The target is a lactococcin 972 family bacteriocin from Staphylococcus: MQKGRKSGGYWIRGTTNKSVISKYKHYTHQGHASVINGNGTHKSGGWKAKGHWSDAVLKRTKHGNEAFYDHT

The starting design is an 87-residue minibinder: MTPEEALAKLRAAIEELGPAYVALMGEHIAEILSGPAARPSIVEVMDPEGMTEEDRERRRKVLEAIEDMRQYREAVVAERAAKKKNQ

Backbone model:
């Protein structure tokens, strides 16, 4: 799992044994977190107001797991 | 580049990646269209178990689509600014 400040927000992301995870909070703008796995399944945490976490968690695959963040 | 040209390039790139990327990236396109926004930044995480050559090629294409998304947002913002100036 990786975490830290990104683009005026805080991003937590990575894989566990079972899951691919993306969590993002922007301090001054809206934030969005999402994930995709290697089966082509995706999950979105939705757009959240400043200071609120967007959370996406999905069952991982062997390969092709990706995590994303965005902000306004 | 016009917003229409930038959107066409972006959609082609996303469609090449597959329906999951179309669905997910579509949420970002909708946000761009709905109002004035700060610069977008979409970033992916590397698969910690290593990547095949196919995975690396897909990741390269994802990064290119993210840049196309940035260009689309900039085109939309520029067009809106120009239209507002002419009001």
């Amino acid at each position: 799992m990786q975490k830290g400040r990104k683009s005026g927000g805080y991003w937590i992301r990575g894989t566990t044994n079972k899951s691919v995870i993306s969590k993002y909070k922007h301090y001054t703008h809206q934030g969005h977190a999402s994930v995709i796995n290697g089966n082509g399944t995706h999950k979105s945490g939705g757009w959240k107001a400043k200071g609120h976490w967007s959370d996406a968690v999905l069952k991982r695959t062997k390969h092709g797991n990706e995590a994303f963040y965005d902000h306004t | 580049m016009t917003p229409e040209e930038a959107l066409a390039k972006l959609r082609a790139a996303i469609e090449e990646l597959g329906p999951a990327y179309v669905a997910l990236m579509g949420e970002h396109i909708a946000e761009i269209l709905s109002g004035p926004a700060a610069r977008p930044s979409i970033v992916e995480v590397m698969d910690p178990e290593g990547m095949t050559e196919e995975d690396r090629e897909r990741r390269r294409k994802v990064l290119e689509a993210i840049e196309d998304m940035r260009q689309y947002r900039e085109a939309v913002v520029a067009e809106r600014a120009a239209k507002k100036k002419n009001q």

The site lies mostly on the target's β-strands. The binder's second helix covers target Ile36 and Phe68, with polar contacts around them, and its strand pairs with the backbone of target Ala67. Target loop residues Trp47, Arg60 and Thr72 also take part. All complexes here are modeled, so the structures and binding outcomes are predictions, not measurements.

## Mutant 1: Val45→Pro

Problem: Val45, in the binder's strand, only brushes target Asn65 and Glu66. What does proline do here?

Solution: It ties in silico with the starting design, which remains the incumbent, the best so far. Pro45 meets target Phe68 and its neighbors gain contacts, but binder Glu44 loses its backbone hydrogen bond to target Ala67. The gains and loss may cancel.

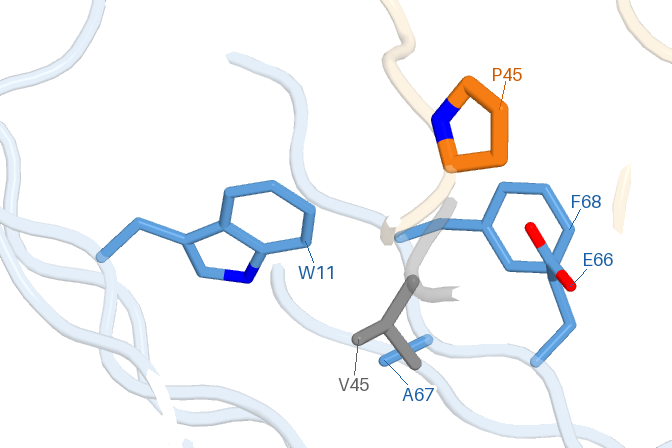
Val45→Pro, with the old binder overlaid on the new pose, shows the old side chain gray, the new orange, and target Trp11, Glu66, Ala67 and Phe68 blue. Dashes in these pictures mark polar contacts in a single prediction; the discussion ignores those that don't recur across predictions.

## Mutant 2: Glu31→Met + Ser41→Pro

Problem: The binder's helical Glu31 rests on target Trp47, while its loop residue Ser41 grazes target Tyr69 and Asp70. How do methionine and proline compare?

Solution: The pair far outperforms the start in silico and becomes the incumbent. Met31 touches target Trp47 and Thr72, and Pro41 settles against target Asp70. Methionine may suit the aromatic ring better than a charged group, and proline may steady the loop, but their contributions cannot be separated.

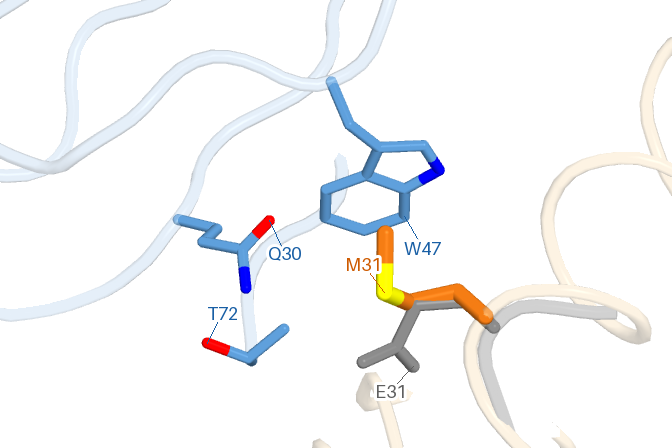
Glu31→Met is shown with target Gln30, Trp47 and Thr72.

## Mutant 3: Gly50→Glu

Problem: Gly50, in a binder loop, scarcely reaches target His63. What happens when it gains an acidic side chain?

Solution: This mutant outperforms the incumbent in silico and replaces it. Both Glu50 and binder Asp55 now lie against target His63, suggesting that the benefit comes from a wider contact area.

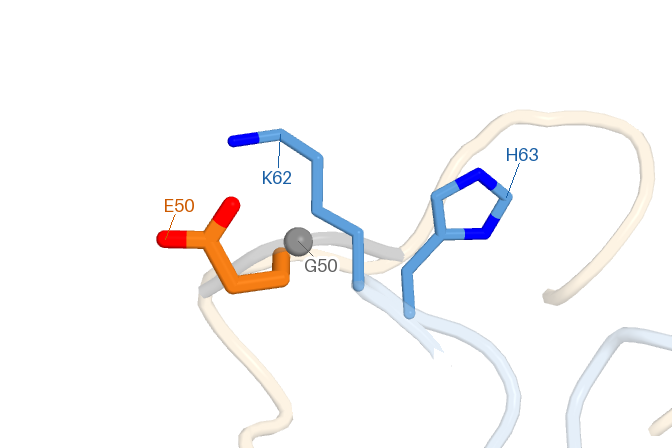
Gly50→Glu appears beside target Lys62 and His63.

## Mutant 4: Ala38→Pro

Problem: The binder's loop residue Ala38 leans on target Trp47. How does a proline ring fare there?

Solution: In silico it outperforms alanine, and the swap is carried forward. Pro38 touches both target Trp47 and Thr72. Extra packing and a stiffer loop are plausible reasons.

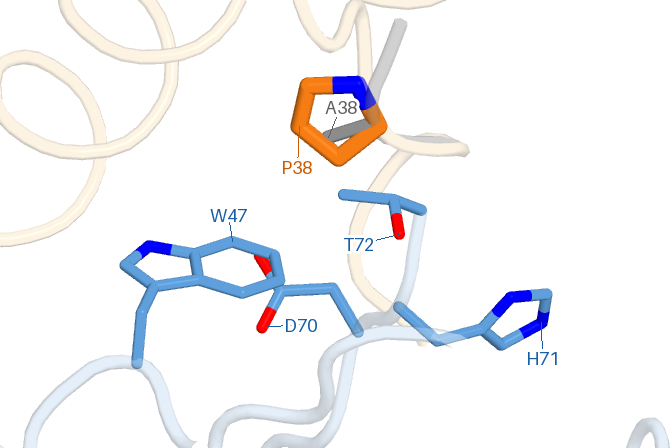
Ala38→Pro is drawn with target Trp47, Asp70, His71 and Thr72.

## Mutant 5: Tyr21→Leu + Glu44→Gln

Problem: The binder's helical Tyr21 touches target Ile36 and hydrogen-bonds to target Glu66. Its strand residue Glu44 contacts target Trp11 and Ala67 and forms a salt bridge with target Arg13. What follows from changing both?

Solution: The mutant underperforms badly in silico. Leu21 makes only faint contact, while Gln44 keeps the backbone pairing but trades the salt bridge for hydrogen bonds to target Gln2 and Arg13. Either loss could be responsible.

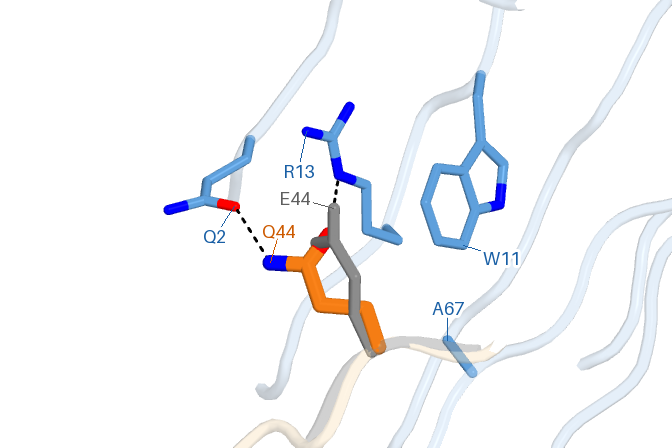
Glu44→Gln is shown among target Gln2, Trp11, Arg13 and Ala67.

## Mutant 6: Ala23→Phe

Problem: Ala23, on the binder's second helix, sits against target His42. What does a large aromatic group change?

Solution: It underperforms the incumbent by a wide margin in silico. Phe23 still touches the same histidine and no contact disappears, so the contacts leave the drop unexplained. Crowding is one possibility.

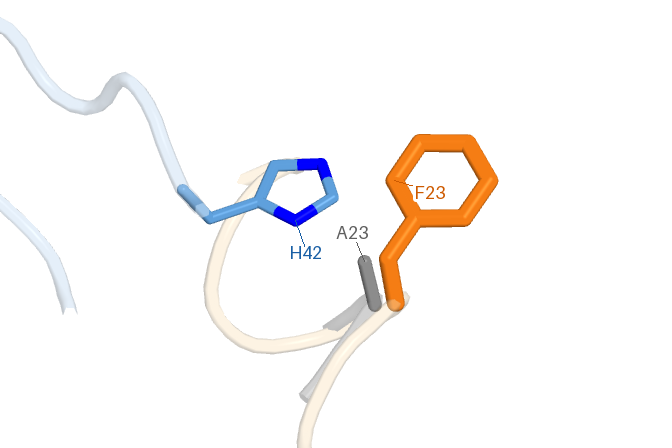
Ala23→Phe appears next to target His42.

## Mutant 7: Val62→Ala

Problem: Val62, in the binder's third helix, has no lasting contact with the target. Does trimming it matter?

Solution: Yes, alanine heavily underperforms valine in silico. It makes no steady contact either, but other contacts shift, and binder Glu27 loses its hydrogen bond to target Ser44. Valine may support the fold that positions the interface.

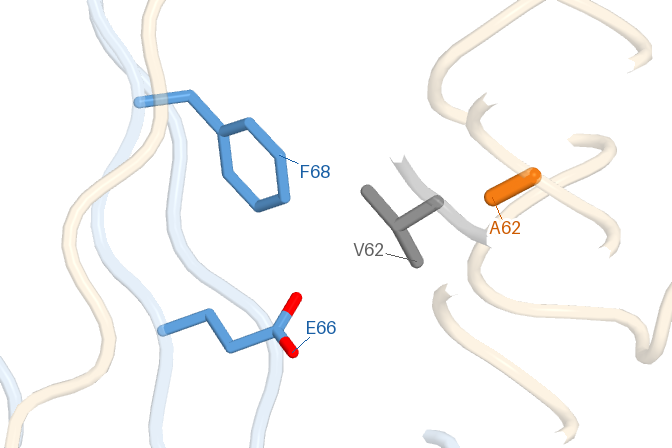
Val62→Ala is drawn with target Glu66 and Phe68.

## Mutant 8: His28→Tyr + Pro38→Phe

Problem: The binder's helical His28 hydrogen-bonds to target Asp70, and its Pro38 rests on target Trp47 and Thr72. How do two larger rings do?

Solution: Together they greatly underperform in silico. Tyr28 reaches more residues but loses the bond to target Asp70. Phe38 finds no stable partner, and binder Arg39 loses its backbone bond to target His71. The added contacts apparently cannot repay these losses.

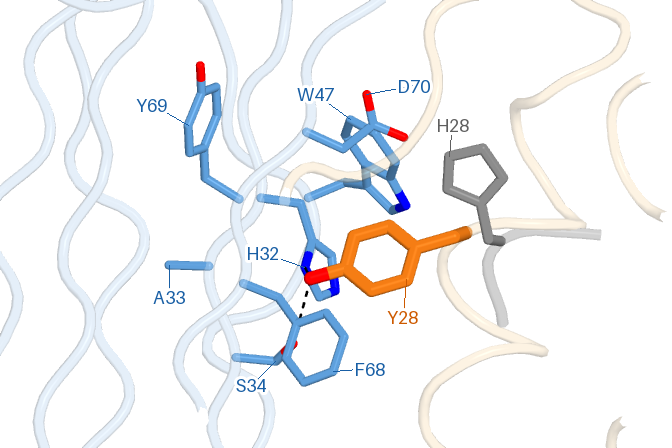
His28→Tyr is shown with target residues including His32, Ser34, Trp47, Phe68 and Asp70.

## Mutant 9: Tyr21→Lys + Ile42→Lys

Problem: Binder Tyr21 contacts target Ile36 and Glu66, while Ile42, in the binder's strand, packs and pairs backbones with target Tyr69. What if both become lysine?

Solution: The result underperforms severely in silico. No reliable binding arrangement emerges, so new contacts cannot be read. Flexible, charged side chains may be poor substitutes at these packing positions.

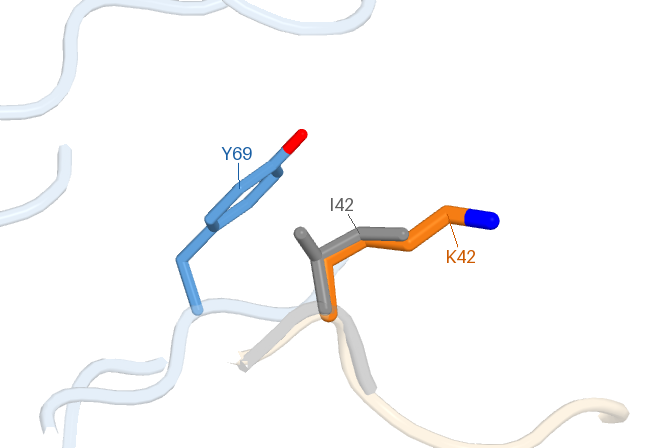
Ile42→Lys appears with target Tyr69.

## Mutant 10: Tyr21→Phe + Glu27→Asp

Problem: On the binder's second helix, Tyr21 hydrogen-bonds to target Glu66 and Glu27 to target Ser44. How do two conservative swaps play out?

Solution: In silico, they underperform sharply. Both bonds vanish: Phe21 shifts to target Gly40, and Asp27 only skims target His42. The missing hydroxyl, the shorter acid or both may unseat the helix.

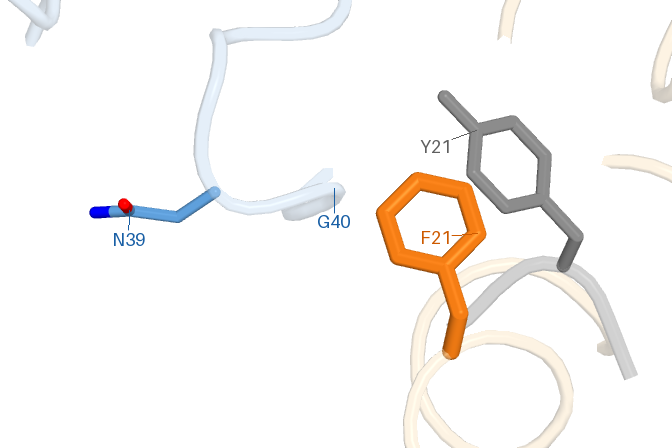
Tyr21→Phe is shown near target Asn39 and Gly40, with the old binder overlaid on the new pose.

## Mutant 11: Tyr21→Arg + Met31→Leu

Problem: Binder Tyr21 meets target Ile36 and Glu66, and binder Met31 lies on target Trp47. Can arginine and leucine fill these roles?

Solution: This pair underperforms the incumbent by a long way in silico. The modeled complex is too uncertain to explain why. Arginine could in principle pair with the target's glutamate, but it lacks tyrosine's aromatic ring.

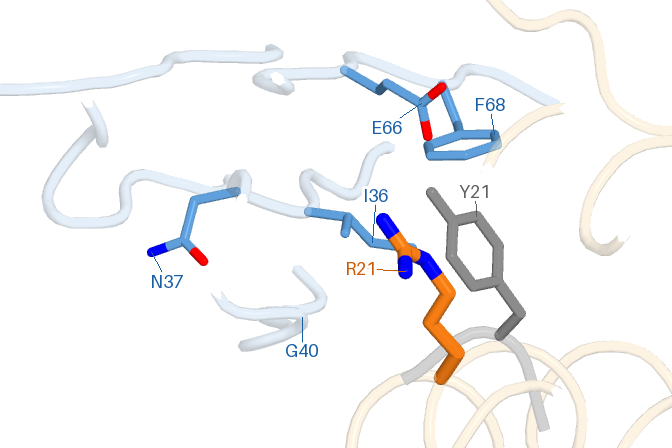
Tyr21→Arg is drawn with target residues including Ile36, Glu66 and Phe68.

## Mutant 12: Asp47→Ala

Problem: Asp47, in a binder loop, forms a salt bridge with target Arg60 and a hydrogen bond with target Asn65. What does removing its carboxylate do?

Solution: The mutant strongly underperforms in silico. Ala47 keeps neither interaction and merely grazes target Asn65. As this swap comes alone, the lost polar contacts are the likely cause.

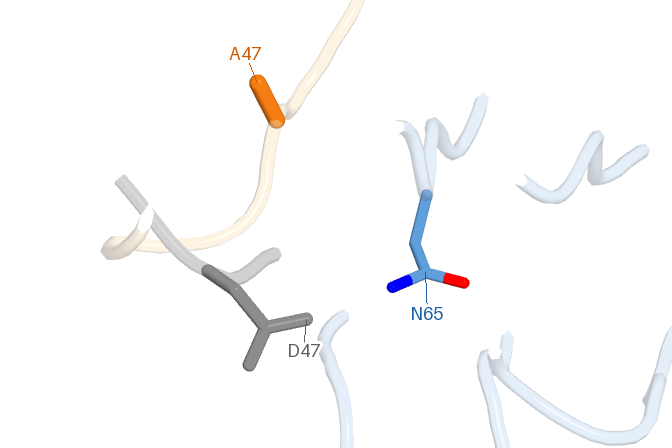
Asp47→Ala appears beside target Asn65, with the old binder overlaid on the new pose.

## Mutant 13: Ile42→Leu

Problem: Binder Ile42 lies against target Tyr69 and bonds to its backbone. Does its isomer behave differently?

Solution: Leucine underperforms by a large margin in silico. It makes the same contacts, so they offer no explanation. One possibility is that isoleucine's branch at the β-carbon, next to the backbone, better supports a strand.

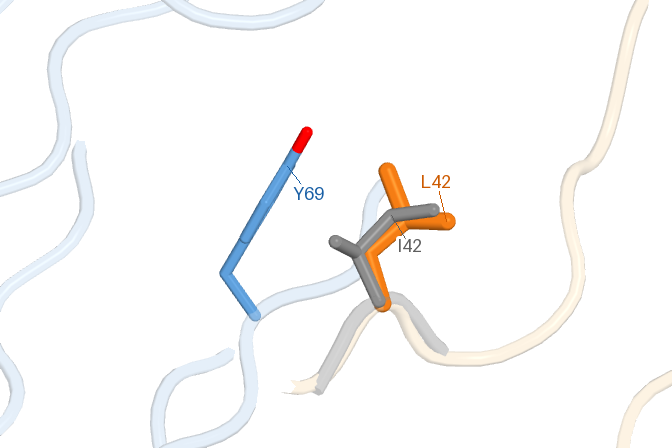
Ile42→Leu is shown against target Tyr69.

## Mutant 14: Pro36→Gly

Problem: Pro36, in a binder loop, touches target Thr72. What comes of exchanging a rigid residue for a flexible one?

Solution: Glycine outperforms proline in silico, giving a new incumbent. Gly36 has no steady target contact, and binder Asp47 loses its hydrogen bond to target Asn65. The contacts do not account for the gain, though a freer backbone might relieve loop strain.

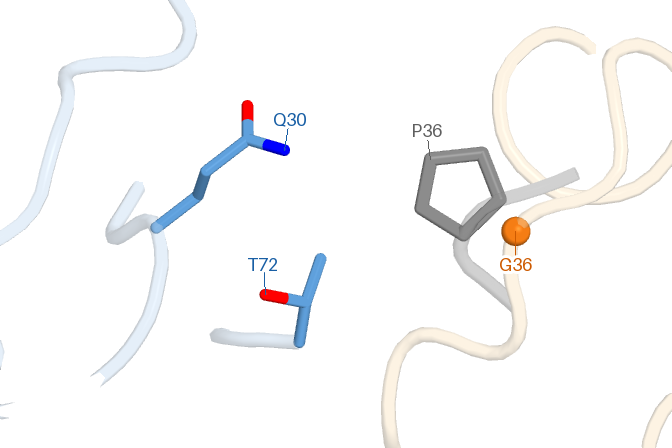
Pro36→Gly is drawn with target Gln30 and Thr72.

## Mutant 15: Val45→Pro

Problem: Binder Val45 still only brushes target Asn65 and Glu66. Does proline act differently in the present incumbent?

Solution: Again the two are about level in silico, and valine stays. Pro45 hardly reaches target Asn65, which regains its bond to binder Asp47. Position 45 seems to contribute little through its side chain.

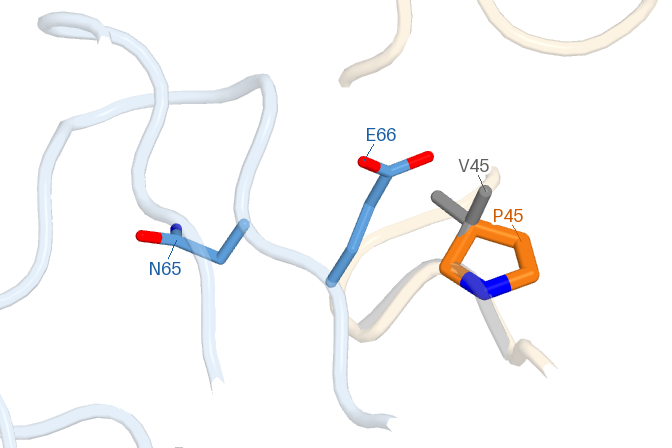
Val45→Pro appears with target Asn65 and Glu66.

## Mutant 16: Tyr21→Phe + Asp47→Leu

Problem: Binder Tyr21 hydrogen-bonds to target Glu66, and binder Asp47 pairs with target Arg60. How do nonpolar replacements fare?

Solution: They underperform drastically in silico. Phe21 packs against target Ile36 and Phe68 without the hydrogen bond, and Leu47 holds no steady contact. Packing apparently cannot replace the two polar links, though each swap's share is unknown.

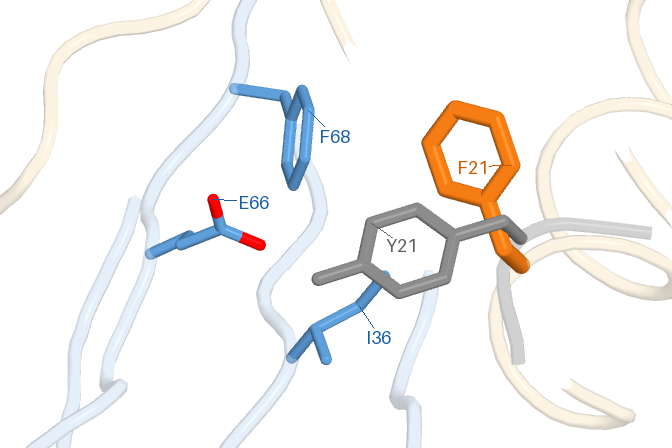
Tyr21→Phe is shown among target Ile36, Glu66 and Phe68.

## Mutant 17: Asp68→Leu

Problem: Asp68, in the binder's third helix, makes no persistent target contact. What if it turns hydrophobic?

Solution: Little changes in silico, so the incumbent stays. Leu68 also remains off the interface, which probably explains the tolerance.

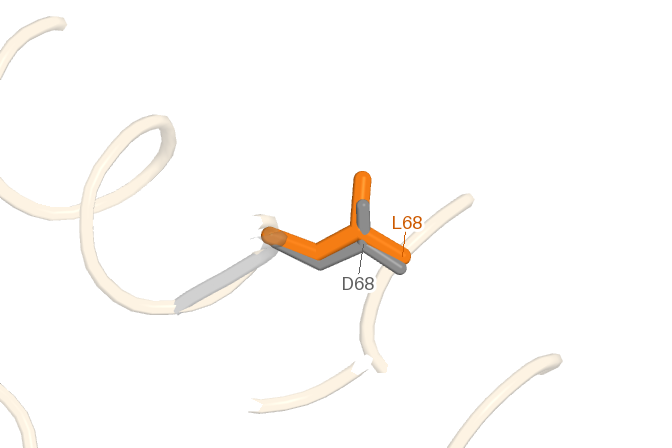
Asp68→Leu is shown with no target residue near enough to draw.

## Mutant 18: Ala30→Glu

Problem: Ala30 is on the binder's second helix but has no regular target partner. Does a charge here make a difference?

Solution: The mutant roughly matches the incumbent in silico and is not kept. Glu30 gains no partner, presumably because it points away from the target.

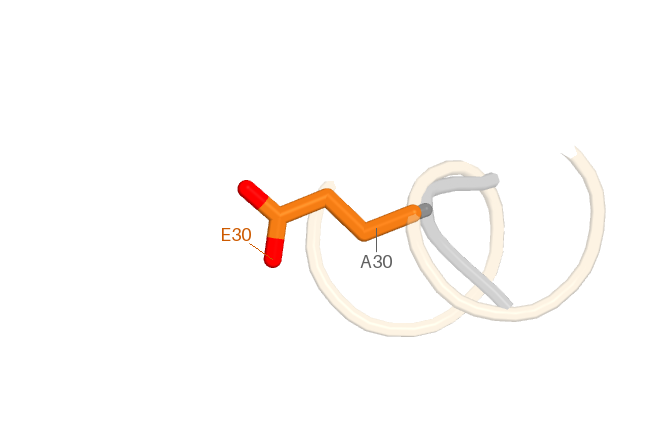
Ala30→Glu appears with no target residue in drawing range.

## Mutant 19: Ile42→Thr + Val45→Pro

Problem: In the binder's strand, Ile42 pairs with target Tyr69, and Val45 skims target Asn65 and Glu66. What do threonine and proline do together?

Solution: They finish about even with the incumbent in silico, and it keeps its place. Thr42 preserves the packing and backbone bond, while Pro45 makes little contact. Threonine is β-branched, unlike leucine, which fits the idea that shape matters at position 42.

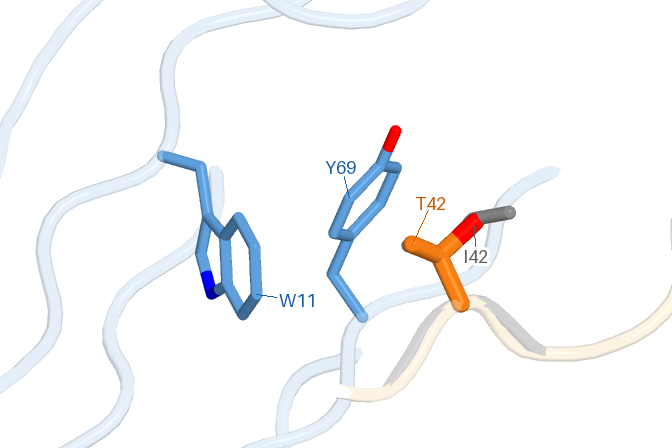
Ile42→Thr is drawn with target Trp11 and Tyr69.

## The resulting design

The overall best is mutant 14, carrying Glu31→Met + Pro36→Gly + Ala38→Pro + Ser41→Pro + Gly50→Glu. It far outperforms the start in silico, with a confidently predicted interface.

Its sequence is: MTPEEALAKLRAAIEELGPAYVALMGEHIAMILSGGAPRPPIVEVMDPEEMTEEDRERRRKVLEAIEDMRQYREAVVAERAAKKKNQ

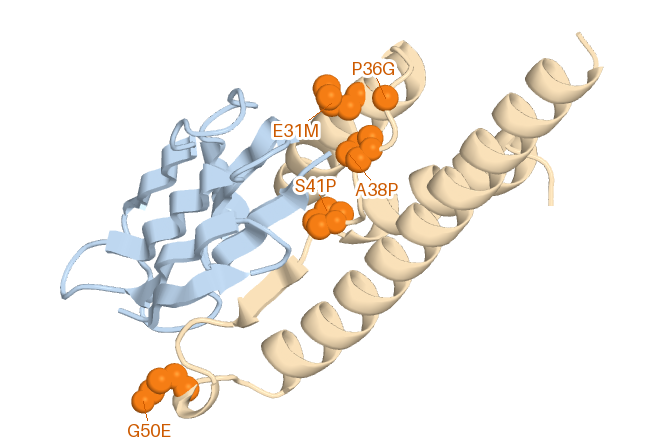
The whole complex shows the target in pale blue and the binder in pale orange, with side chains that differ from the start as orange spheres.

## What this target wants

On the binder's second helix, the predictions favor Tyr21 against target Ile36 and Glu66, a small Ala23 by target His42, and Met31 on target Trp47. Binder Leu24 covers target Ile36 and Phe68, while binder Glu27 and His28 supply hydrogen bonds. Every mutant lacking Tyr21 fares far worse, although each carries a second swap.

Along the binder's strand, they favor backbone pairing with the target, a β-branched residue at 42, and Glu44 opposite target Arg13. In its loops, they favor Gly36, prolines at 38 and 41, Asp47 for target Arg60, and Glu50 by target His63. The support for Met31 and Pro41 is shared between them.

The predictions argue against bulk at binder position 23, leucine at 42, removing the acid at 47, and large aromatics at 28 and 38 together. They also disfavor shrinking binder Val62, even though it has no steady contact with the target.